Redesigning a minibinder for an ADP ribosyltransferase domain

The target was an ADP ribosyltransferase domain-containing protein from Glycomyces terrestris.

Target sequence: MSPMVTTAARPGGGSGGGGSGENADDWPGGGRYDRDDPGGRGGAPSSTAEAQANAEAKVDALAVGGAGADGGAGETASSPTRPRLTEEDKRALHYYSTTEGADKLNRFLRGVDRYDEAGARSVQAKADTVSVALSHLPKHPGETYRGADFSKLPHVLDQYQPGKVVTEAAFTSTSTDPKIADSFQYDGDTLFIITGENGSDISKYSDYPESEVLYDKGTDFLVEDRYTDPKTGQTVITMTEVS

Starting binder sequence: MYEELREKLKALGAEFSKEKGINVTIDFEVDENGNFFISAKTDADISEEDTKEILVAGAKVTRATR

Computed backbone of the complex, before any changes:
């Protein structure tokens, strides 16, 4: 099925966000993950970072090899040094910000568009240049918004349920401006509210005023809550980055 | 399909079960966009932090294996 349906139909800022809850004041709280504490007796990890460290230890214990587990997440020592963006980095970010760029890369990453071996290596290399460029940018922590049109893929939308972690194959485009996110809902009424640490603001490299915060391909999100907004009728899905 | 992933998630669930003294089962589903949805079931209530720990571990195994 077309992966473009899983990402707000078109990057590049359509018109028409009208009528949806367009500012943070109109949004119901992101819901709560309302599970009671299990019979766990004290000592449980108390933060996402602690949970990730414990998870990494268990993955290592399964002999998946720490170096190979998720190599992309293993940029371990480079965070304190902020390399200058190269001209190649800027071109990659600008390319992604175009409708053609985002569509081509994300359709490939989702497996919708197929190429021969040489074509696949070429498109993969371009996706990887975007990932490298993102690694050179400061991170933009906080809440961002993503509109999506699942009108033709209701069974995919049904997978986003509280208590699941989704590993997104493609890049995840979000905006700090909820009005921009609404414009990507088209015939569907899905709004993601995403809180994360490792997205990067790419707006400086775009010709469009979309206030875009971009998450790298392969980012993991925990689905925290899902509800229908009674004012707008939107399906609201709140997620937290856990990669 | 995904037999190696199933075996690794089964082993991961067994490790968490031993550590936490409850039954933990870790499952996944794949959509047609190549996204994996990781879930966990337990036979007793667990904290939000323990839930995140289990799910994060499942996601990392999934990424390393797929």

However plausible they seem, all structures and binding effects described here were computed, not measured.

The first step changed binder Leu12 to Tyr, and the variant was predicted to stick to the target less well than the baseline, the best design so far. Leucine, in the first helix, had packed against target Leu62, whereas tyrosine found no stable partner and the binder shifted. A large ring with a polar tip probably suited this nonpolar contact poorly.

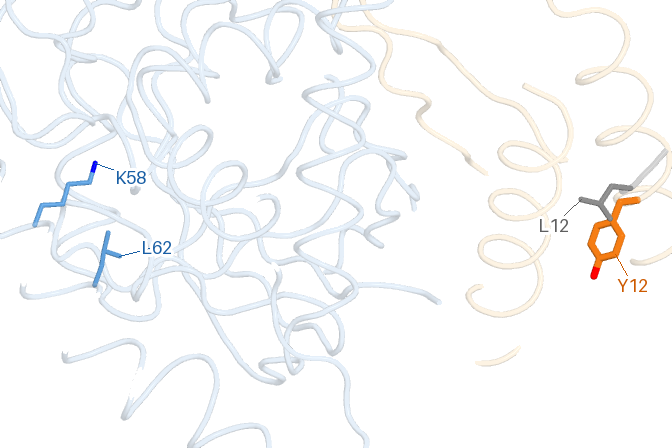
Binder Leu12 to Tyr near target Lys58 and Leu62, with the old side chain gray, the new one orange and target residues blue. Here and below, any dashes link polar atoms that lie close in one sampled model; the text goes by what most predictions agree on, which may be fewer bonds.

The modeled complex suggested that Lys8 to Ile, in the same binder helix, left binding about unchanged. Lysine had only grazed target Val64, and isoleucine made no lasting contact. Binder Val56 and Lys60 lost their contacts with target Ala55 and Glu56, as they had in the first step, so those losses alone probably did not explain the earlier setback. The baseline stayed.

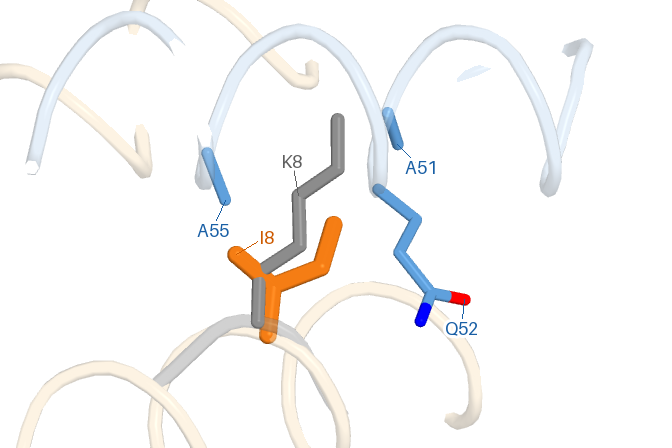
Binder Lys8 to Ile near target Ala51, Gln52 and Ala55, with the old binder overlaid on the new pose.

The binder's Ile46 to Phe variant was predicted to bind less favorably than the baseline and was dropped. Neither side chain at this loop position touched the target consistently. The binder moved, but the contacts did not explain the decline.

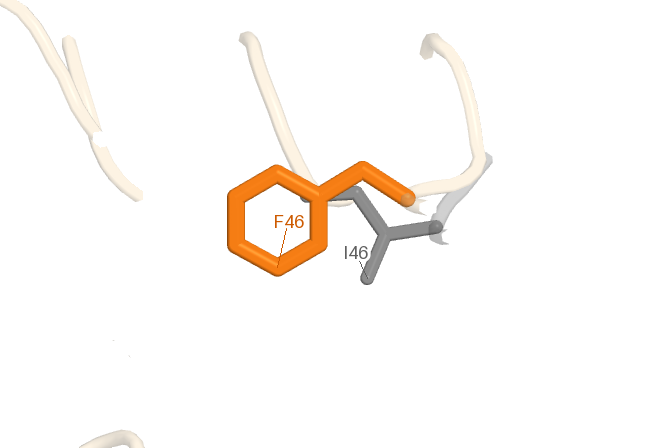
Binder Ile46 to Phe, with the old binder overlaid on the new pose and no target residue close enough to draw.

With Ser39 to Glu and Asp45 to Val together, the binder's engagement was expected to be preserved. In the second strand, Glu39 rested against target Lys164, which serine had only brushed, while loop position 45 had no steady partner either way. The new contact brought no net benefit, and neither replacement was kept.

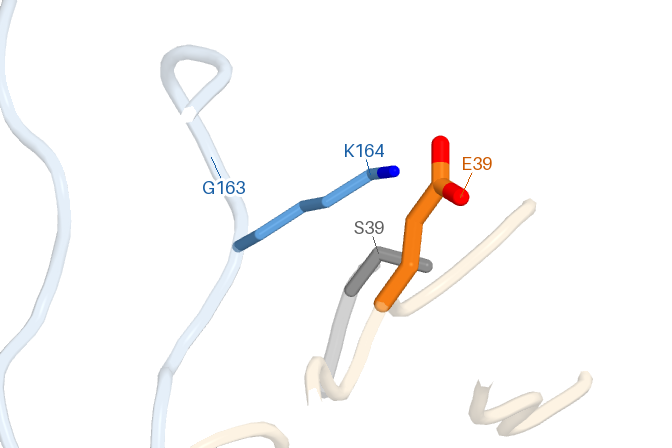
Binder Ser39 to Glu beside target Gly163 and Lys164.

The variant combining binder Asn33 to Asp and Asn35 to Ser was predicted to bind far worse, and it could not be placed reliably on the target. Asn33, in a loop, had packed against target Arg110. Asn35, in the second strand, had hydrogen-bonded to target Glu168 and the backbone of Ala169. Serine may have been too short for those bonds, although the paired replacements left the blame uncertain.

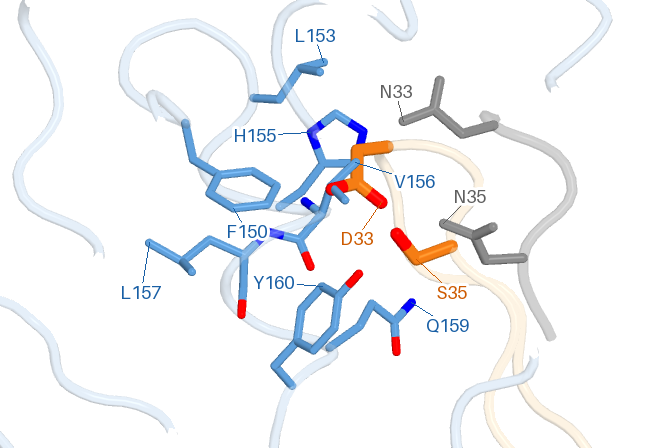
Binder Asn33 to Asp and Asn35 to Ser, overlaid on the earlier pose near target Val156, Gln159 and Tyr160.

Computationally, the binder carrying Arg63 to Tyr bound very unfavorably compared with the baseline, with no dependable pose. From the second helix, arginine had lain against target Thr167 and formed a salt bridge with Asp220. Tyrosine lacks both the positive charge and the flexible reach, which plausibly accounted for the loss.

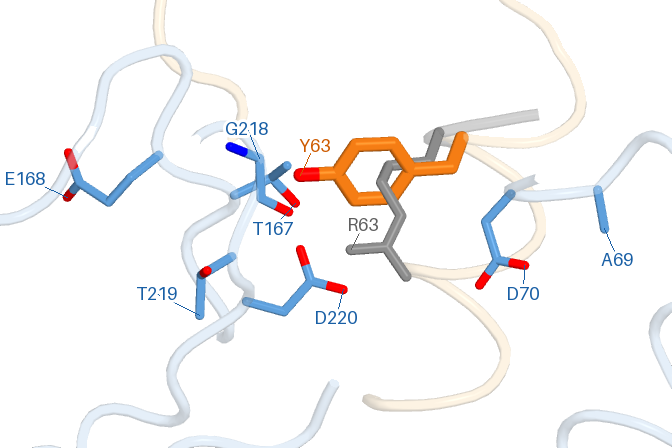
Binder Arg63 to Tyr, overlaid on the earlier pose near target Thr167 and Asp220.

The binder bearing Glu53 to His was predicted to stick far less well than the baseline. Glutamate, also in the second helix, had packed against target Asn54 and hydrogen-bonded to it. Histidine can form hydrogen bonds too, but its ring presents them in a different geometry, and no convincing complex emerged.

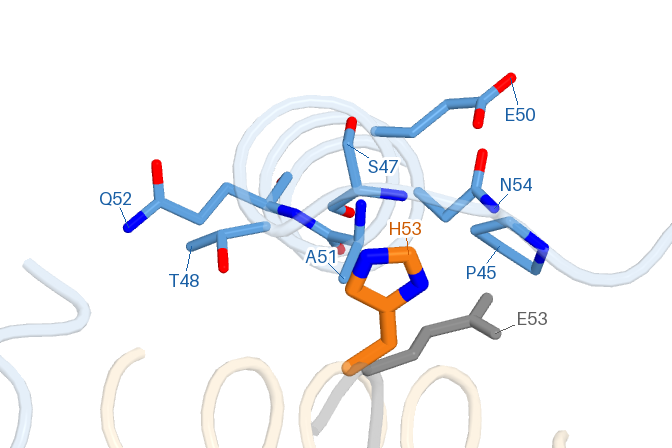
Binder Glu53 to His, overlaid on the earlier pose near target Ala51 and Asn54.

Modeling suggested that binder Glu53 to Val greatly loosened binding as well, again leaving the pose uncertain. Valine is short, branched and unable to hydrogen-bond through its side chain. Together, the two results implied that the surface around target Asn54 preferred glutamate's flexible, polar reach, and Glu53 stayed.

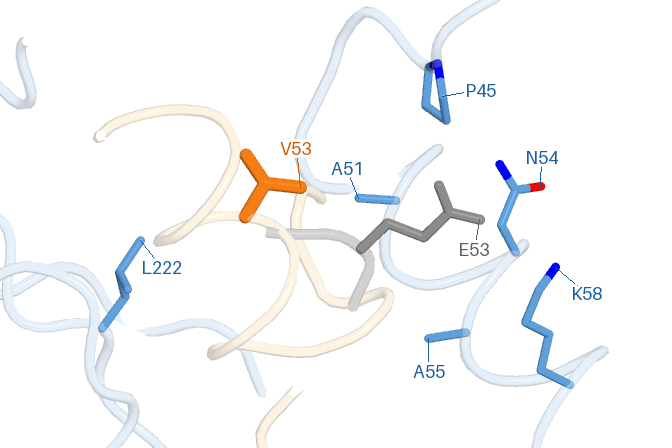
Binder Glu53 to Val, overlaid on the earlier pose near target Asn54 and Ala55.

In simulations, the binder with Leu12 to Tyr and Glu29 to Asp was predicted to bind far less favorably than the baseline and had no reliable placement. Glu29, in the first strand, had hydrogen-bonded to target Gln159. Because Tyr12 alone had been less damaging, the shorter aspartate probably added to the harm, though it was never tried by itself.

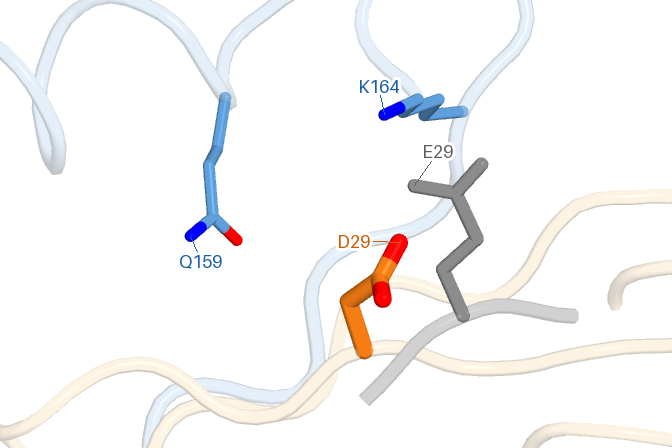
Binder Glu29 to Asp near target Gln159 and Lys164.

Once the binder took on Glu49 to Ala, its predicted engagement was enhanced, and this variant became the baseline. Glutamate had only skimmed target Ser46 from the second helix, and alanine had no steady contact. The binder settled differently, with its Glu32 against target His155 and its Arg66 hydrogen-bonded to target Thr167. The benefit therefore seemed indirect, perhaps from removing an unhelpful charge or from alanine's liking for helices.

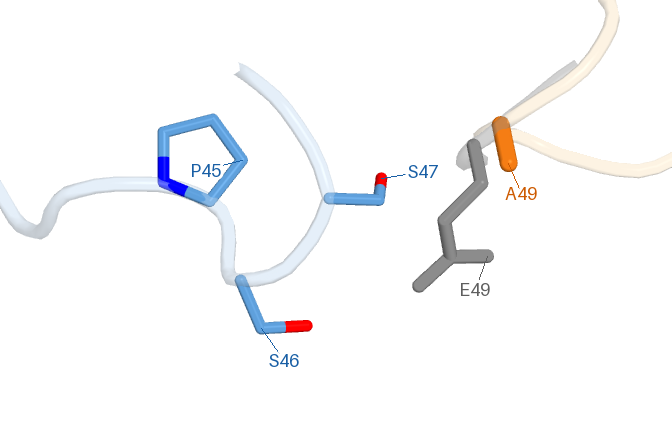
Binder Glu49 to Ala near target Pro45, Ser46 and Ser47.

The variant adding binder Glu29 to Thr and Thr62 to Asn was predicted to bind far better, and both replacements were carried forward. Position 29 touched target Gln159 only lightly before and after. In the second helix, Asn62 hydrogen-bonded to target Thr167, where threonine had found no partner, while binder Phe36 and Arg66 lost their bonds to that residue. Binder Lys52 also gained a salt bridge with target Glu224. The longer reach of the amide was a plausible contributor, but neither replacement was tested alone.

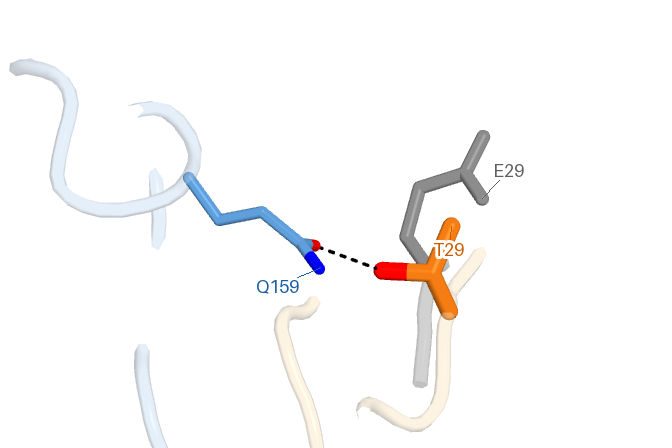
Binder Glu29 to Thr beside target Gln159.

Computationally, the binder carrying Asp31 to Ala bound favorably compared with that baseline and replaced it. Aspartate, in the first strand, had made only glancing contact with target Val156 and Gln159, whereas alanine packed against Val156. Nearby, binder Asn33 also reached that valine, and binder Asn35 gained a hydrogen bond to target Tyr160. Binder Glu32 traded its bond to target His155 for packing against Leu153. A methyl group probably suited this nonpolar patch better than a charge did.

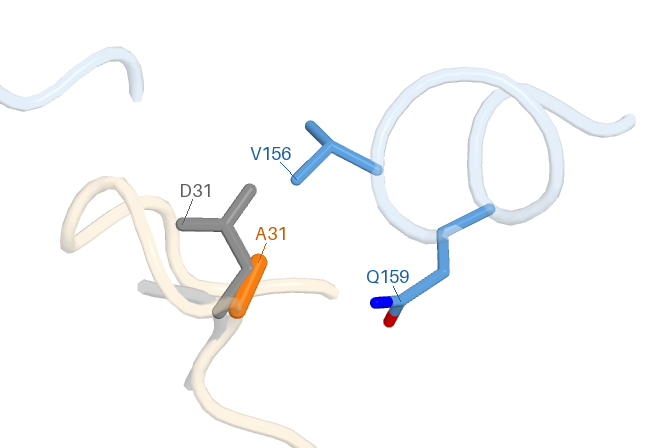
Binder Asp31 to Ala beside target Val156 and Gln159.

The binder bearing Leu12 to Phe and Ile38 to Thr was predicted to stick far less well than the baseline. Thr38 kept the second strand's backbone hydrogen bond to target Val165. Phe12, like tyrosine earlier, lost target Leu62, and the shifted binder's Phe16 and Glu19 came away from target Lys58. This suggested that ring bulk was a problem at position 12 even without a hydroxyl, although Thr38 may have contributed.

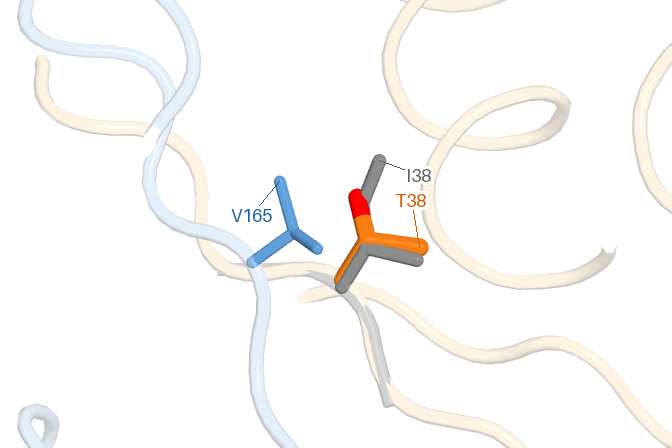
Binder Ile38 to Thr beside target Val165.

The modeled complex suggested that binder Ser39 to Ala made little difference to binding, so serine stayed. Both side chains packed against target Lys164, and the hydroxyl appeared dispensable.

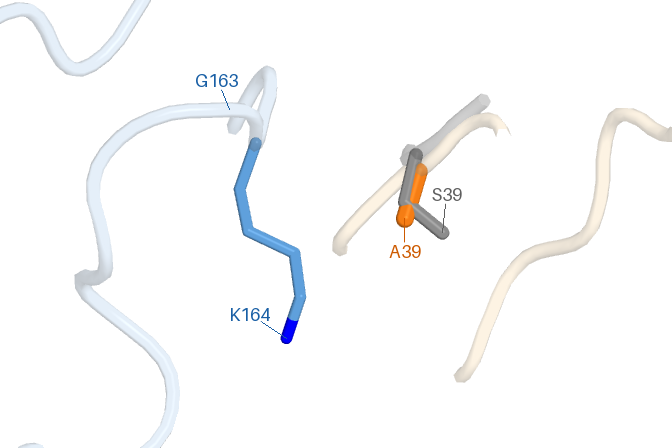
Binder Ser39 to Ala beside target Gly163 and Lys164.

In simulations, the binder's Lys52 to Glu variant was predicted to bind about as favorably as the baseline and was not adopted. Reversing the charge removed the salt bridge to target Glu224. However, glutamate still packed against target Leu222, touched Ala51 and hydrogen-bonded to Thr48, which may have compensated.

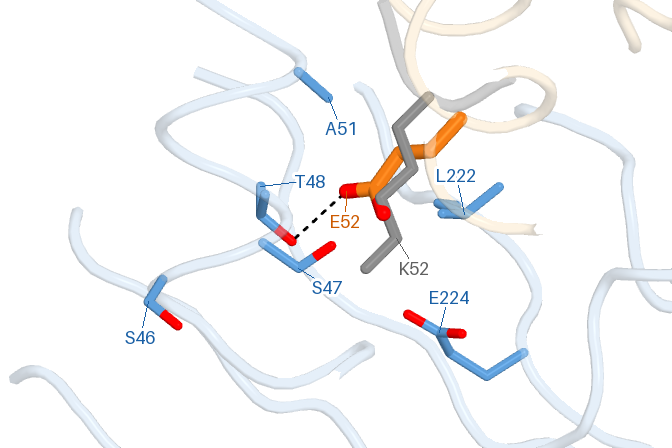
Binder Lys52 to Glu near target Thr48, Ala51, Leu222 and Glu224.

With Arg66 to Asn, the binder's engagement was expected to hold, and the baseline stayed. This terminal arginine had touched target Thr167, hydrogen-bonded to the Gly218 backbone and formed a salt bridge with Asp220. Asparagine kept none of these. Contacts from a mobile chain end may have been worth little, particularly with binder Arg63 available to pair with the same aspartate.

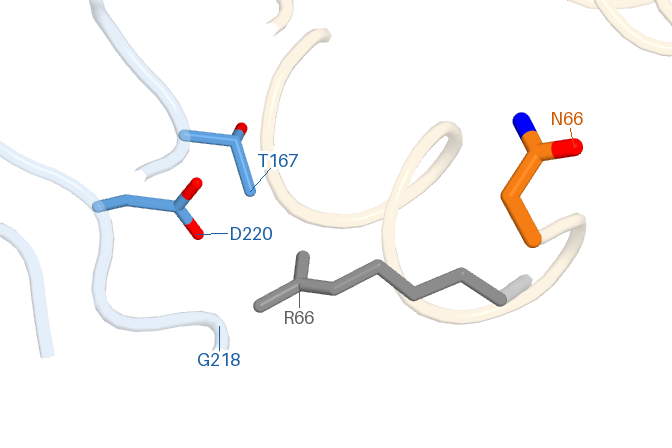
Binder Arg66 to Asn near target Thr167, Gly218 and Asp220.

The binder's Ala59 to Glu variant was predicted to bind far worse and was discarded. Alanine, in the second helix, had sat against target Val165 and Asp220. Glutamate kept that packing and hydrogen-bonded to target Thr167, but binder Asn62 lost its own bond there, and the new negative charge lay close to target Asp220. Repulsion and crowding probably outweighed the added bond.

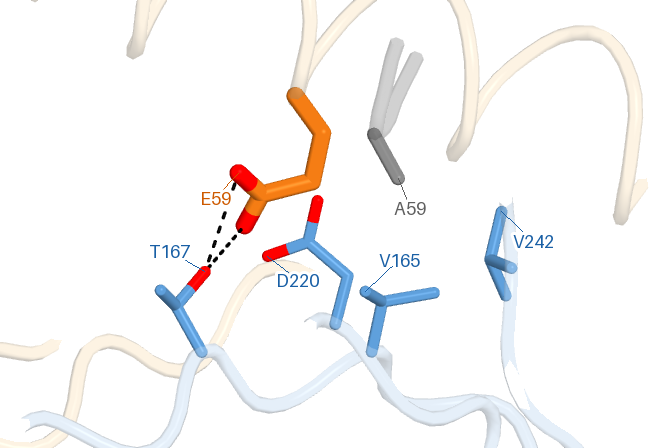
Binder Ala59 to Glu among target Val165, Thr167, Asp220 and Val242.

The best design overall carried Glu29 to Thr, Asp31 to Ala, Glu49 to Ala and Thr62 to Asn, and it was predicted to bind far better than the starting binder.

Final binder sequence: MYEELREKLKALGAEFSKEKGINVTIDFTVAENGNFFISAKTDADISEADTKEILVAGAKVNRATR

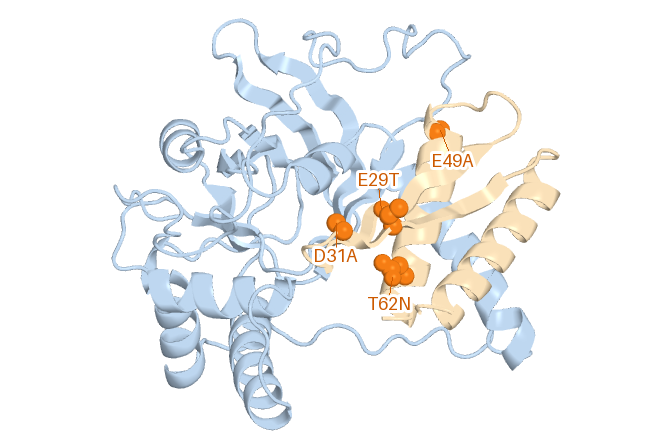
The whole final complex, with the target pale blue, the binder pale orange and side chains that differ from the start as orange spheres.

The predictions favored a binder whose second strand paired with the target's through the backbone, with binder Phe36 and Ile38 bonded to target Thr167 and Val165 in the final model. Beside them, binder Phe37 packed against target Val156, Tyr160 and Val166, and binder Asn35 supplied an amide for target Tyr160, Glu168 and Ala169. Target Val156 appeared to prefer a small nonpolar neighbor at binder position 31, and target Leu62 a leucine at position 12.

Along the binder's second helix, the predictions favored alanine at 49, glutamate at 53 against target Asn54, a small uncharged residue at 59 and arginine at 63 for target Asp220. Asn62, facing target Thr167, was favored in combination with Thr29, facing target Gln159. Binder positions 8, 39, 45, 52 and 66 tolerated the replacements tried. The changes to avoid were aromatic rings at 12, 46 or 63, histidine or valine at 53, Asp33 together with Ser35, and an acid at 59 next to the target's Asp220.